# Designing a minibinder for a Neorhizobium DUF982 protein

The site on this DUF982 domain-containing protein from Neorhizobium poses a problem of mixed chemistry. Leucines and an alanine form a nonpolar patch on its helices, bordered by lysine, histidine and arginine, with an acidic loop alongside. A binder has to cover the patch while giving partners, or access to water, to the polar groups around it.

Target sequence: MFDILGTTTFKPVTIKLRGQARYDVVRDAHEALKLLALEWPIESSPAASEATRLCLRLLNDDAEPNDVRQAFVVAAKEAFAQVEA

Starting minibinder, 87 residues: MKELDDIIEGSEDPEDAIEALIDFRRKVIKYVKKNVGDLDDDELFDELYDYINDVFDEVIDLILEKKYKEAQEFIDDGIEIIEEALA

The predicted pose of the binder on its target:
């Protein structure tokens, strides 16, 4: 990772899988990116694409953490049944 | 999967590489699902799905480190193993 600093973290977003007691807690852009790329339950979404772009920009210190978090929350609400932001 | 190309090595920035990778992963999963579905082998699918994610997880980190050549080599090797498992 070229630049991993505390500046890539944001207020946690908790995602609850439908019909399960398990939660995923997303705390930074790297975790969000991995979820978007590897474990996203739906295909092709403008919101998911925007969240992905912003995660990558935050990892490169070219975005505000709160803006990236909000984009991720928008995408997550489309993909998961319960999102606690 | 004859559409395997140098999707990473030719990229100009991480955003392009990652978006191409996400699309490619979906194609790989679809390809594996079709081939394993013909075999009716759910256990093989689960194993290959996990392997695919392990490969792509490492490739994403390599791209974030701007190691594009290493990332491309890693994914090429991973795909070859998947194709051998389906043969």
């Amino acid at each position: 990772m070229f630049d991993i600093l505390g500046t890539t973290t944001f207020k946690p977003v908790t995602i609850k899988l439908r019909g399960q007691a398990r939660y995923d807690v997303v705390r930074d852009a790297h975790e969000a990116l991995k979820l978007l790329a590897l474990e996203w339950p739906i295909e092709s979404s403008p919101a998911a694409s925007e969240a992905t772009r912003l995660c990558l920009r935050l990892l490169n210190d070219d975005a505000e953490p709160n803006d990236v978090r909000q984009a991720f929350v928008v995408a997550a609400k489309e993909a998961f049944a319960q999102v606690e932001a | 999967m004859k559409e395997l190309d140098d999707i990473i090595e030719g990229s100009e920035d991480p955003e392009d590489a990652i978006e191409a990778l996400i699309d490619f992963r979906r194609k790989v999963i679809k390809y594996v699902k079709k081939n394993v579905g013909d075999l009716d082998d759910d256990e093989l699918f689960d194993e290959l799905y996990d392997y695919i994610n392990d490969v792509f997880d490492e490739v994403i980190d390599l791209i974030l480190e701007k190691k594009y050549k290493e990332a491309q080599e890693f994914i090429d090797d991973g795909i070859e193993i998947i194709e051998e498992a389906l043969a």

Every structure and binding effect described here is computed, and however plausible, none has been measured.

The binder meets the site with its second and third helices. Each variant is made from, and compared with, the best design so far, called the baseline. Edits always refer to binder residues, and target residues are labelled as such.

## Variant 1: S11A

S11 lies in a binder loop and has no lasting contact with the target. S11A removes its hydroxyl group. Predicted affinity is essentially unchanged, and the starting design remains the baseline. A11 makes no steady contact either, which probably explains the indifference.

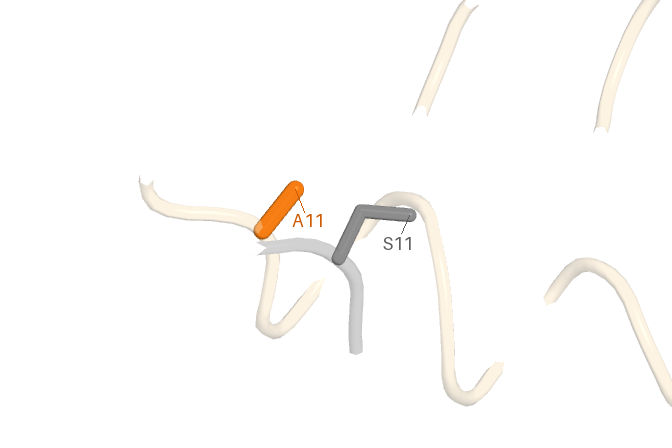
Close-up of S11A, with no target residue near enough to draw; close-ups show old side chains in gray, new ones in orange and target residues in blue. Here and below, any dashes link polar atoms that lie close in one sampled model; a bond that most other predictions lack is treated as absent in the text.

## Variant 2: R25K, I60T, L64F

R25, on helix 2, packs against target L38 and hydrogen-bonds to its backbone. On helix 3, I60 rests on target K34 and L38, and L64 on target L33 and L59.

The calculation strongly disfavors this variant, and it is dropped. No reliable bound arrangement emerges, so new contacts cannot be assigned. Threonine offers less nonpolar surface, phenylalanine needs more room and lysine lacks arginine's broad hydrogen-bonding group; any of these could contribute.

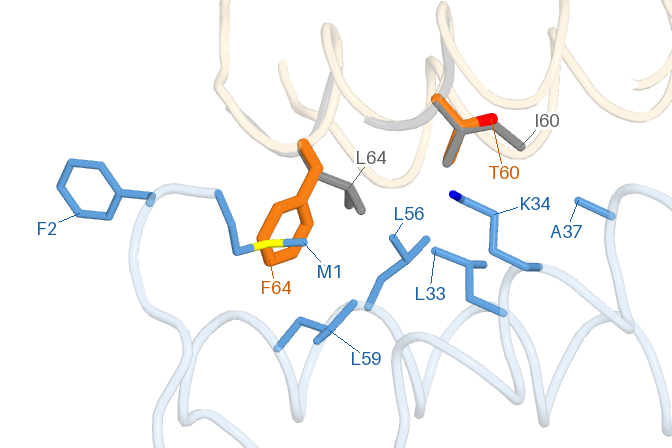
L64F and I60T overlaid on the baseline's pose, near target L33, K34, A37, L56 and L59.

## Variant 3: E19M, L64I

E19, on helix 2, only grazes target R53, while L64 covers target L33 and L59. The pair of edits is predicted to boost binding, and both enter the baseline.

M19 packs against target S49 and T52, and I64 touches target L33 alone. Binder E15 and D16 also gain salt bridges to target R53. Methionine plausibly adds useful packing while leaving that arginine to the neighboring acids, though its effect cannot be separated from that of L64I.

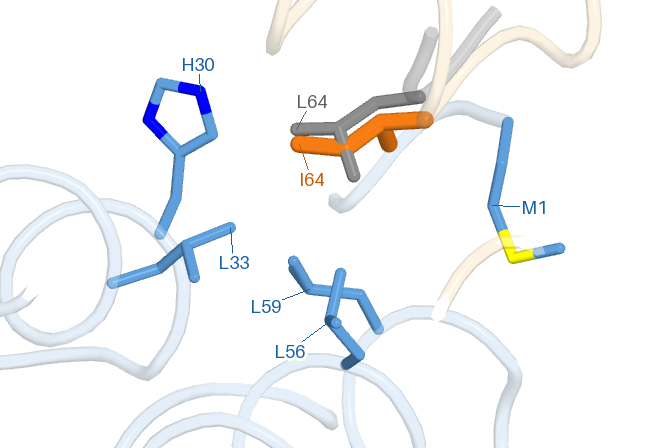
L64I with target H30, L33, L56 and L59 nearby.

## Variant 4: R25K, I60L

Both edits are conservative. R25 holds the backbone and side chain of target L38, and I60 lies against target K34 and L38. Predicted affinity decreases sharply, so neither edit is kept.

K25 preserves the arginine's contacts, L60 adds target A37, and binder I18 reaches target L33. Elsewhere, binder D16 loses its salt bridge to target R53, E15 its packing on target R57, and D57 its packing on target L38. A subtle misfit may spread across the interface, but the local contacts do not explain so large a drop.

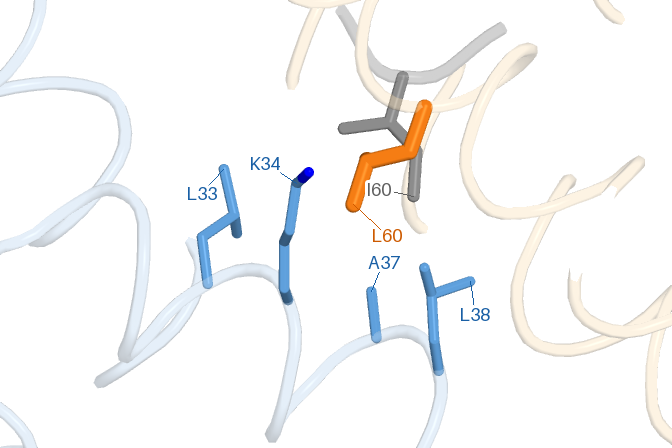
I60L among target L33, K34, A37 and L38.

## Variant 5: E15Q, R25L

E15, on helix 2, packs against target R53, L56 and R57 and forms salt bridges with the arginines. R25 supplies the hydrogen bond to the backbone of target L38. These edits are predicted to diminish binding greatly, and the baseline stands.

Q15 touches only target L56, and L25 packs on target L38 without the hydrogen bond. The binder shifts, picking up other contacts but losing those of D16 with target R53 and M19 with target S49. Removing polar anchors at separate places probably lets it slip.

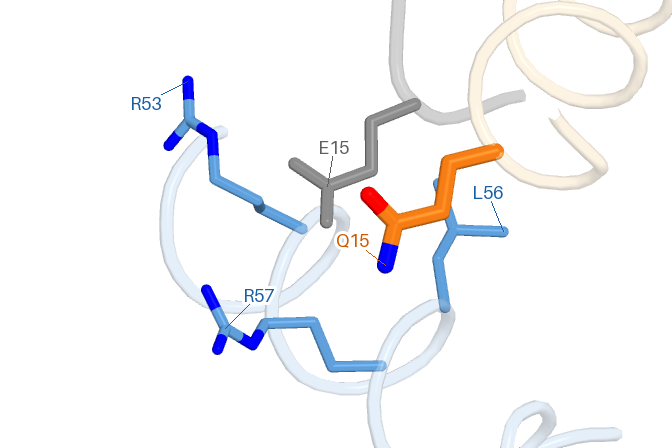
E15Q beside target R53, L56 and R57.

## Variant 6: I18F, R25L

I18, on helix 2, touches target L56. It becomes aromatic, while R25, the partner of target L38, again becomes leucine. The variant is heavily disfavored by the calculation and is set aside.

F18 reaches target L33 as well as L56, but L25 has no steady contact. The binder moves, and despite new contacts along helix 2, D57 and I60 come away from target L38, with I60 also leaving target K34. The missing arginine, the bulkier ring or both may be responsible.

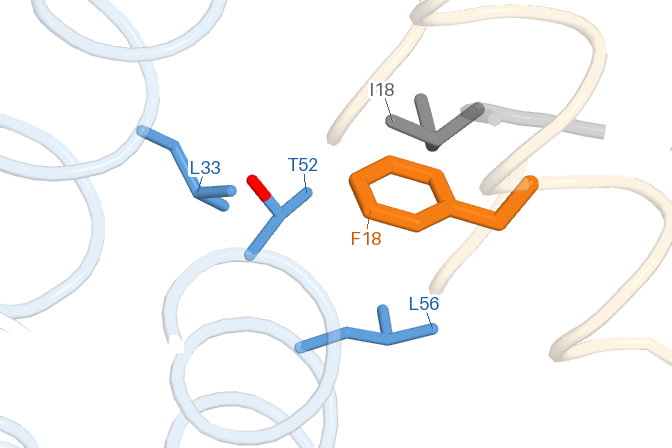
I18F near target L33, T52 and L56.

## Variant 7: I22L, D61M

I22, on helix 2, sits against target A37. D61, on helix 3, hydrogen-bonds to target H30 and pairs with the charge of target K34. Predicted affinity falls steeply, and the edits are discarded.

The model finds no dependable placement for this binder. Methionine cannot reproduce the aspartate's polar interactions, a likely cost, although leucine's different branching may also fit poorly against the alanine.

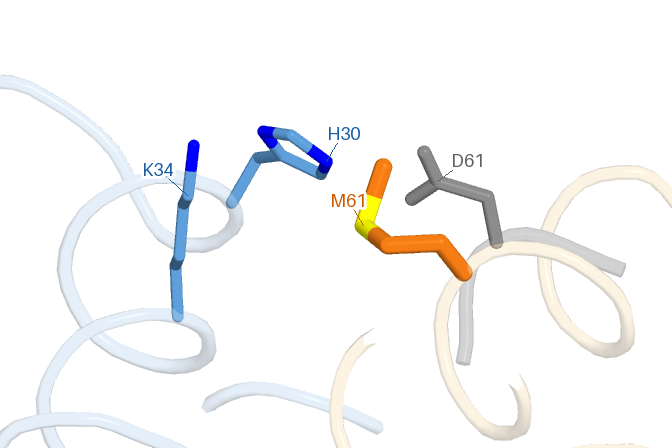
D61M next to target H30 and K34.

## Variant 8: D16T, Y49I, D61G

D16, on helix 2, forms a salt bridge with target R53. On helix 3, Y49 just brushes target L38, and D61 engages target H30 and K34. The calculation disfavors the combination by a wide margin, leaving the baseline as it is.

The bound geometry is again uncertain. The edits remove acids facing different parts of the basic border, and glycine tends to destabilize helices, so several causes are plausible.

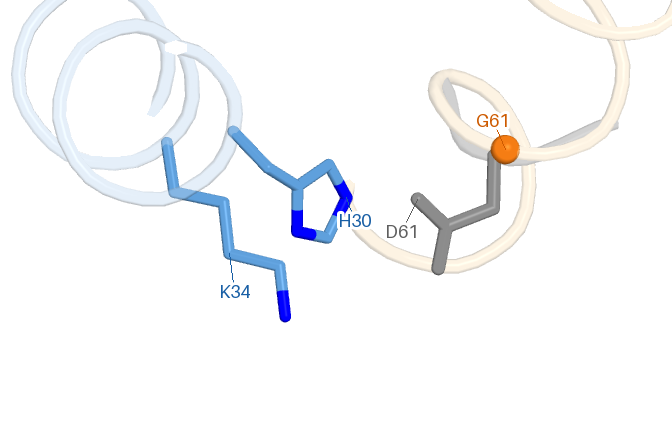
D61G with target H30 and K34.

## Variant 9: D61Y, I64S

These edits lie about a turn apart on helix 3, where D61 meets target H30 and K34 and I64 meets target L33. Together they are predicted to diminish binding severely, and are not carried forward.

No trustworthy complex is available to inspect. Tyrosine lacks the charge to pair with lysine, and serine is a small, polar cover for leucine. This end of the helix may therefore lose both its salt bridge and its nonpolar packing.

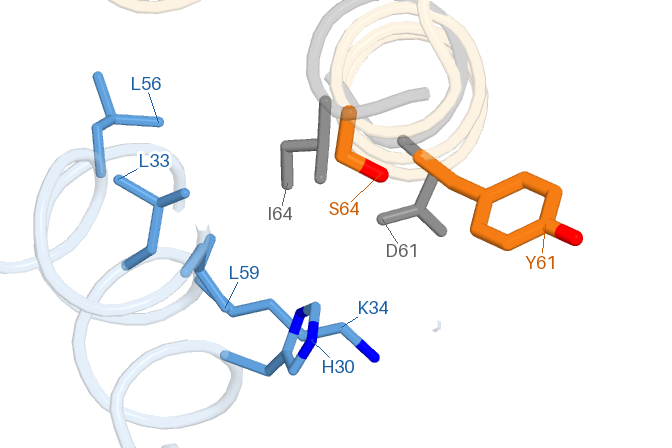
I64S and D61Y near target H30, L33, K34, L56 and L59.

## Variant 10: K30R

K30, on helix 2, has no persistent target contact in this baseline. K30R keeps the positive charge and slightly extends its reach. The calculation shows no clear preference, so lysine stays. R30 only skims target E43, presumably too loosely to matter.

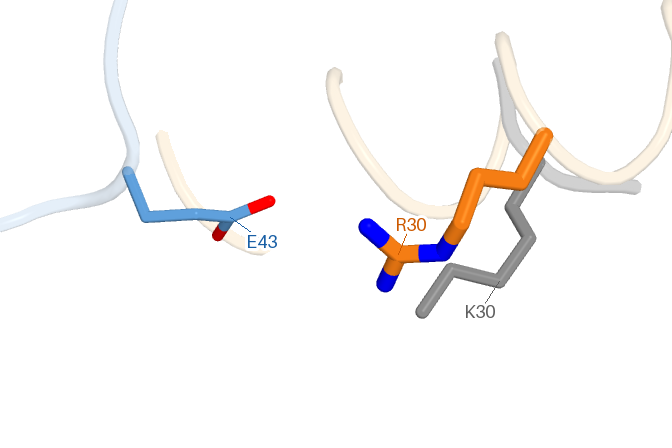
K30R and target E43.

## Variant 11: P14Q, I18M, R26F

These edits all fall on helix 2. P14 lightly touches target L56, and I18 packs against it. R26 lies on target E43 and S44 and hydrogen-bonds to the backbone of target I42. Predicted affinity increases, and this variant becomes the baseline.

Q14 packs on target L56 and hydrogen-bonds to target N60, which proline's side chain cannot do. M18 spans target L33 and L56, F26 lies against target I42 and E43, and binder I60 gains target A37. Fuller nonpolar coverage and the new hydrogen bond could outweigh the bond lost with R26, but no edit can be credited individually.

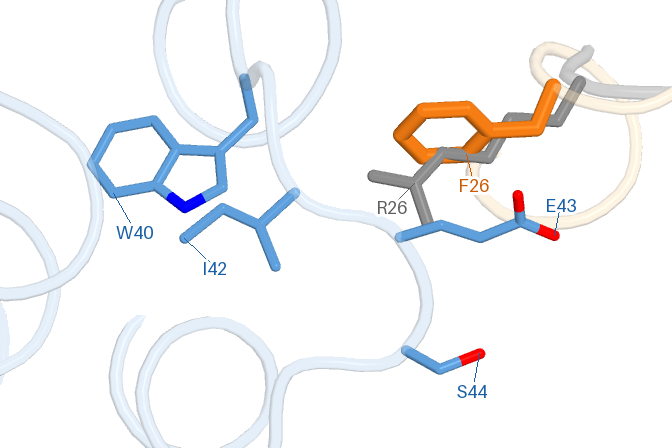
R26F beside target W40, I42, E43 and S44.

## Variant 12: I64V

In the new baseline, I64 contacts both target L33 and L59. I64V shortens it by one carbon. Predicted binding stays about level, and isoleucine is retained. V64 keeps target L59 but loses target L33, suggesting that this position tolerates slightly less coverage from a similarly branched side chain.

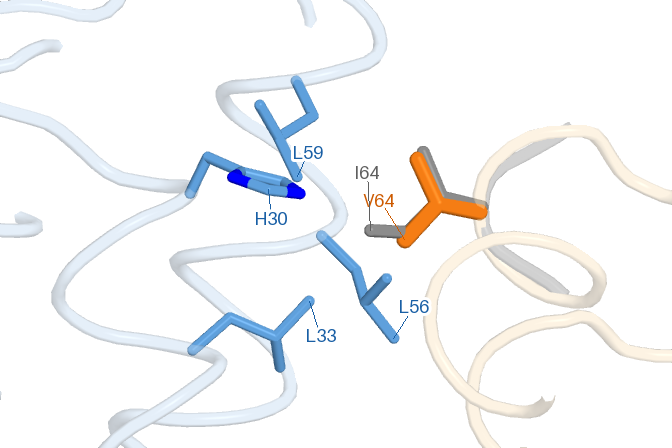
I64V with target H30, L33, L56 and L59.

## Variant 13: K30R

K30R returns in a different setting, since K30 now forms a salt bridge with target E43. This time the edit is favored by the calculation and joins the baseline.

R30 makes the same salt bridge, so the contacts alone do not explain the gain. Arginine's flat guanidinium group may pair better with the carboxylate once the two are well placed, perhaps helped by F26 a turn away. The contrast with variant 10 shows that an edit's predicted value can depend on the rest of the design.

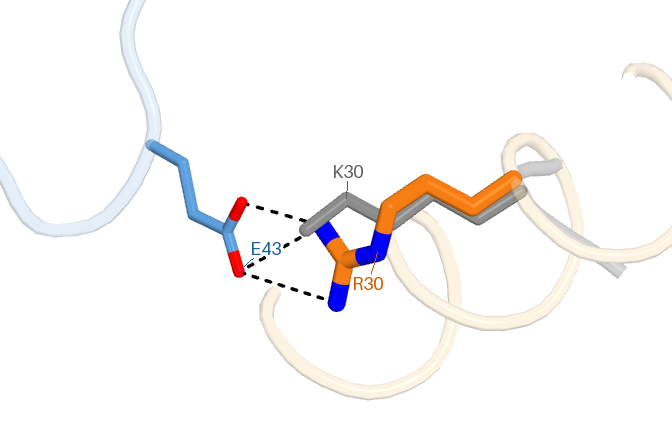
K30R shown with target E43.

## Variant 14: D57Q, I64F

D57, on helix 3, forms a salt bridge with target K34 and packs on target L38. I64 covers target L33 and L59. The edits are predicted to diminish binding substantially and are left behind.

Q57 touches the same residues as the aspartate but forms no salt bridge, and F64 contacts only target L59. Binder D61 also loses its hydrogen bond to target H30. The missing charge and the larger ring may each disturb how helix 3 sits.

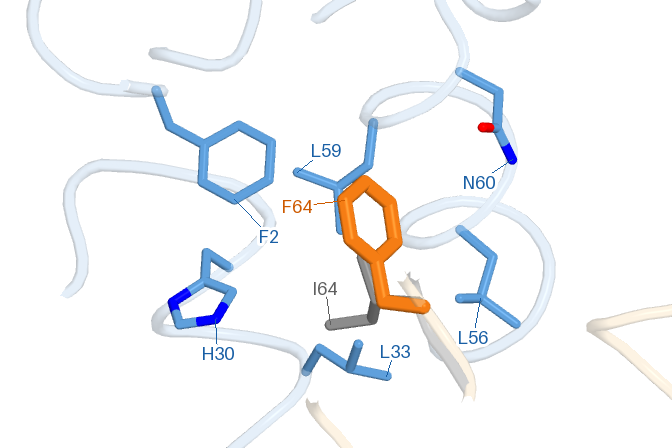
I64F among target F2, H30, L33, L56, L59 and N60.

## Variant 15: M18L, Y49F, D57W

M18 spans target L33 and L56, Y49 grazes target L38 and E39, and D57 pairs with target K34 while touching target L38. A large decrease in predicted affinity follows, and the baseline holds.

L18 adds target T52, F49 makes no steady contact, and W57 packs on target K34 and L38 with no salt bridge. Binder M19 gains target R53, but F26 leaves target I42, I60 leaves target A37 and I64 leaves target L33. Tryptophan's bulk and lack of charge are possible causes, though the other edits may share the cost.

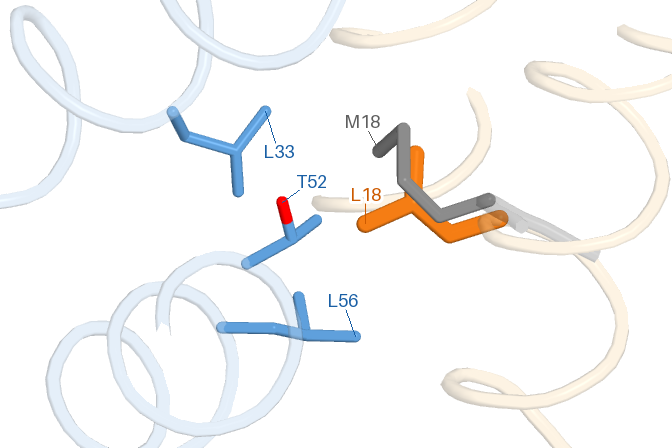
M18L near target L33, T52 and L56.

## Variant 16: D38K

Binder D38, on helix 2, has no regular contact with the target. D38K reverses its charge. Predicted affinity hardly moves, and the edit is not adopted. K38 likewise stays clear of the target, so charge here seems to matter little.

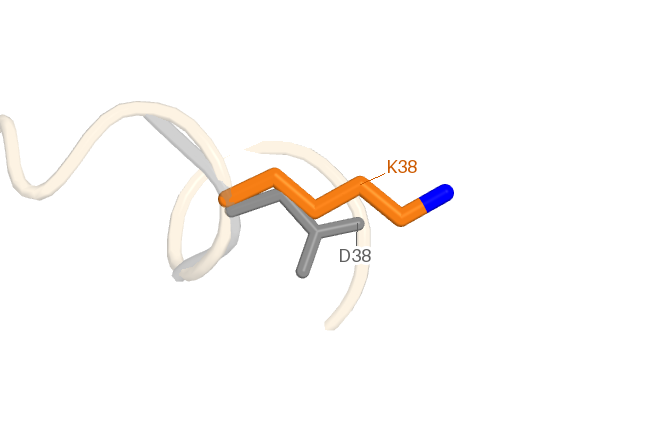
D38K, with no target residue close enough to show.

## Variant 17: F26Y, D57K, I64L

F26 rests on target I42 and E43, D57 engages target K34 and L38, and I64 packs against target L33 and L59. The calculation strongly disfavors this set, and it is not kept.

Y26 hydrogen-bonds to the backbone of target W40 and I42 and still packs on target E43. K57 retains only target L38, L64 retains only target L33, and binder D61 loses its hydrogen bond to target H30. Placing a positive charge near target K34 likely turns attraction into repulsion, which may mask any benefit from tyrosine.

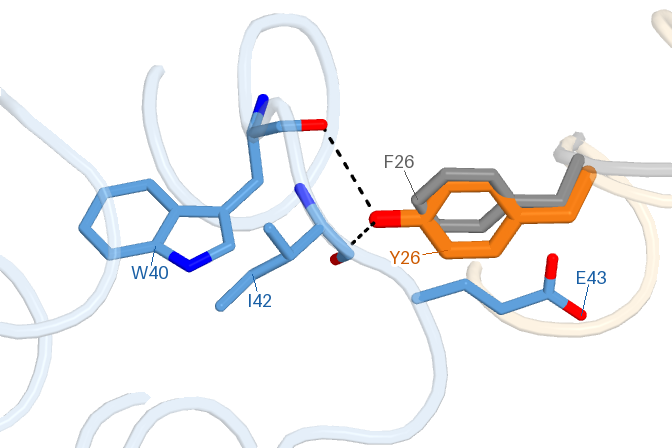
F26Y alongside target W40, I42 and E43.

## The final design

The best design overall is variant 13, which carries P14Q, I18M, E19M, R26F, K30R and L64I. It is predicted to bind far better than the starting design, and its interface is modelled with confidence.

Final sequence: MKELDDIIEGSEDQEDAMMALIDFRFKVIRYVKKNVGDLDDDELFDELYDYINDVFDEVIDLIIEKKYKEAQEFIDDGIEIIEEALA

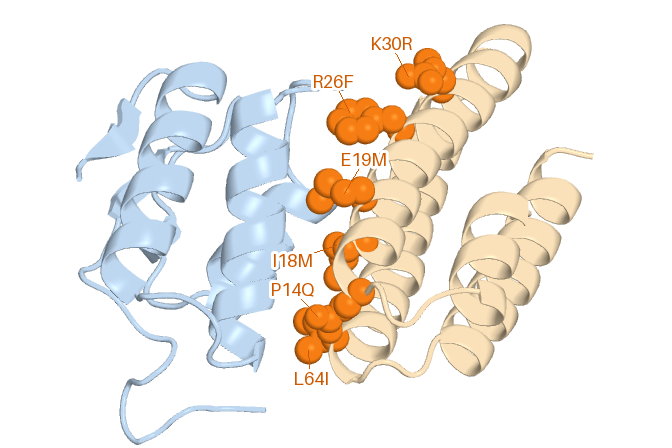
The whole final complex, with the target in pale blue, the binder in pale orange and side chains that differ from the start as orange spheres.

## What this target wants from a binder

The predictions favor aliphatic side chains over the nonpolar patch: M18 on target L33 and L56, I22 on target A37, I60 on target K34, A37 and L38, and I64 on target L33 and L59, where valine does about as well. M19 extends the packing to target S49 and T52, and aromatic F26 covers the target loop at I42 and E43.

Around this core, they favor complementary polar groups. Acidic D57 and D61 face target K34, with D61 also bonding to target H30, and E15 pairs with target R57. Q14 bonds to target N60, R25 to the backbone of target L38, and R30 pairs with target E43. Binder positions 11 and 38 appear to contribute little.

The calculations argue against replacing R25, removing the acids at binder positions 15, 57 and 61, or putting phenylalanine at 18 or 64. Each of these changes comes with other edits, so its individual cost is uncertain. Overall, the predictions favor extending the packing along helix 2 while keeping the polar anchors in place.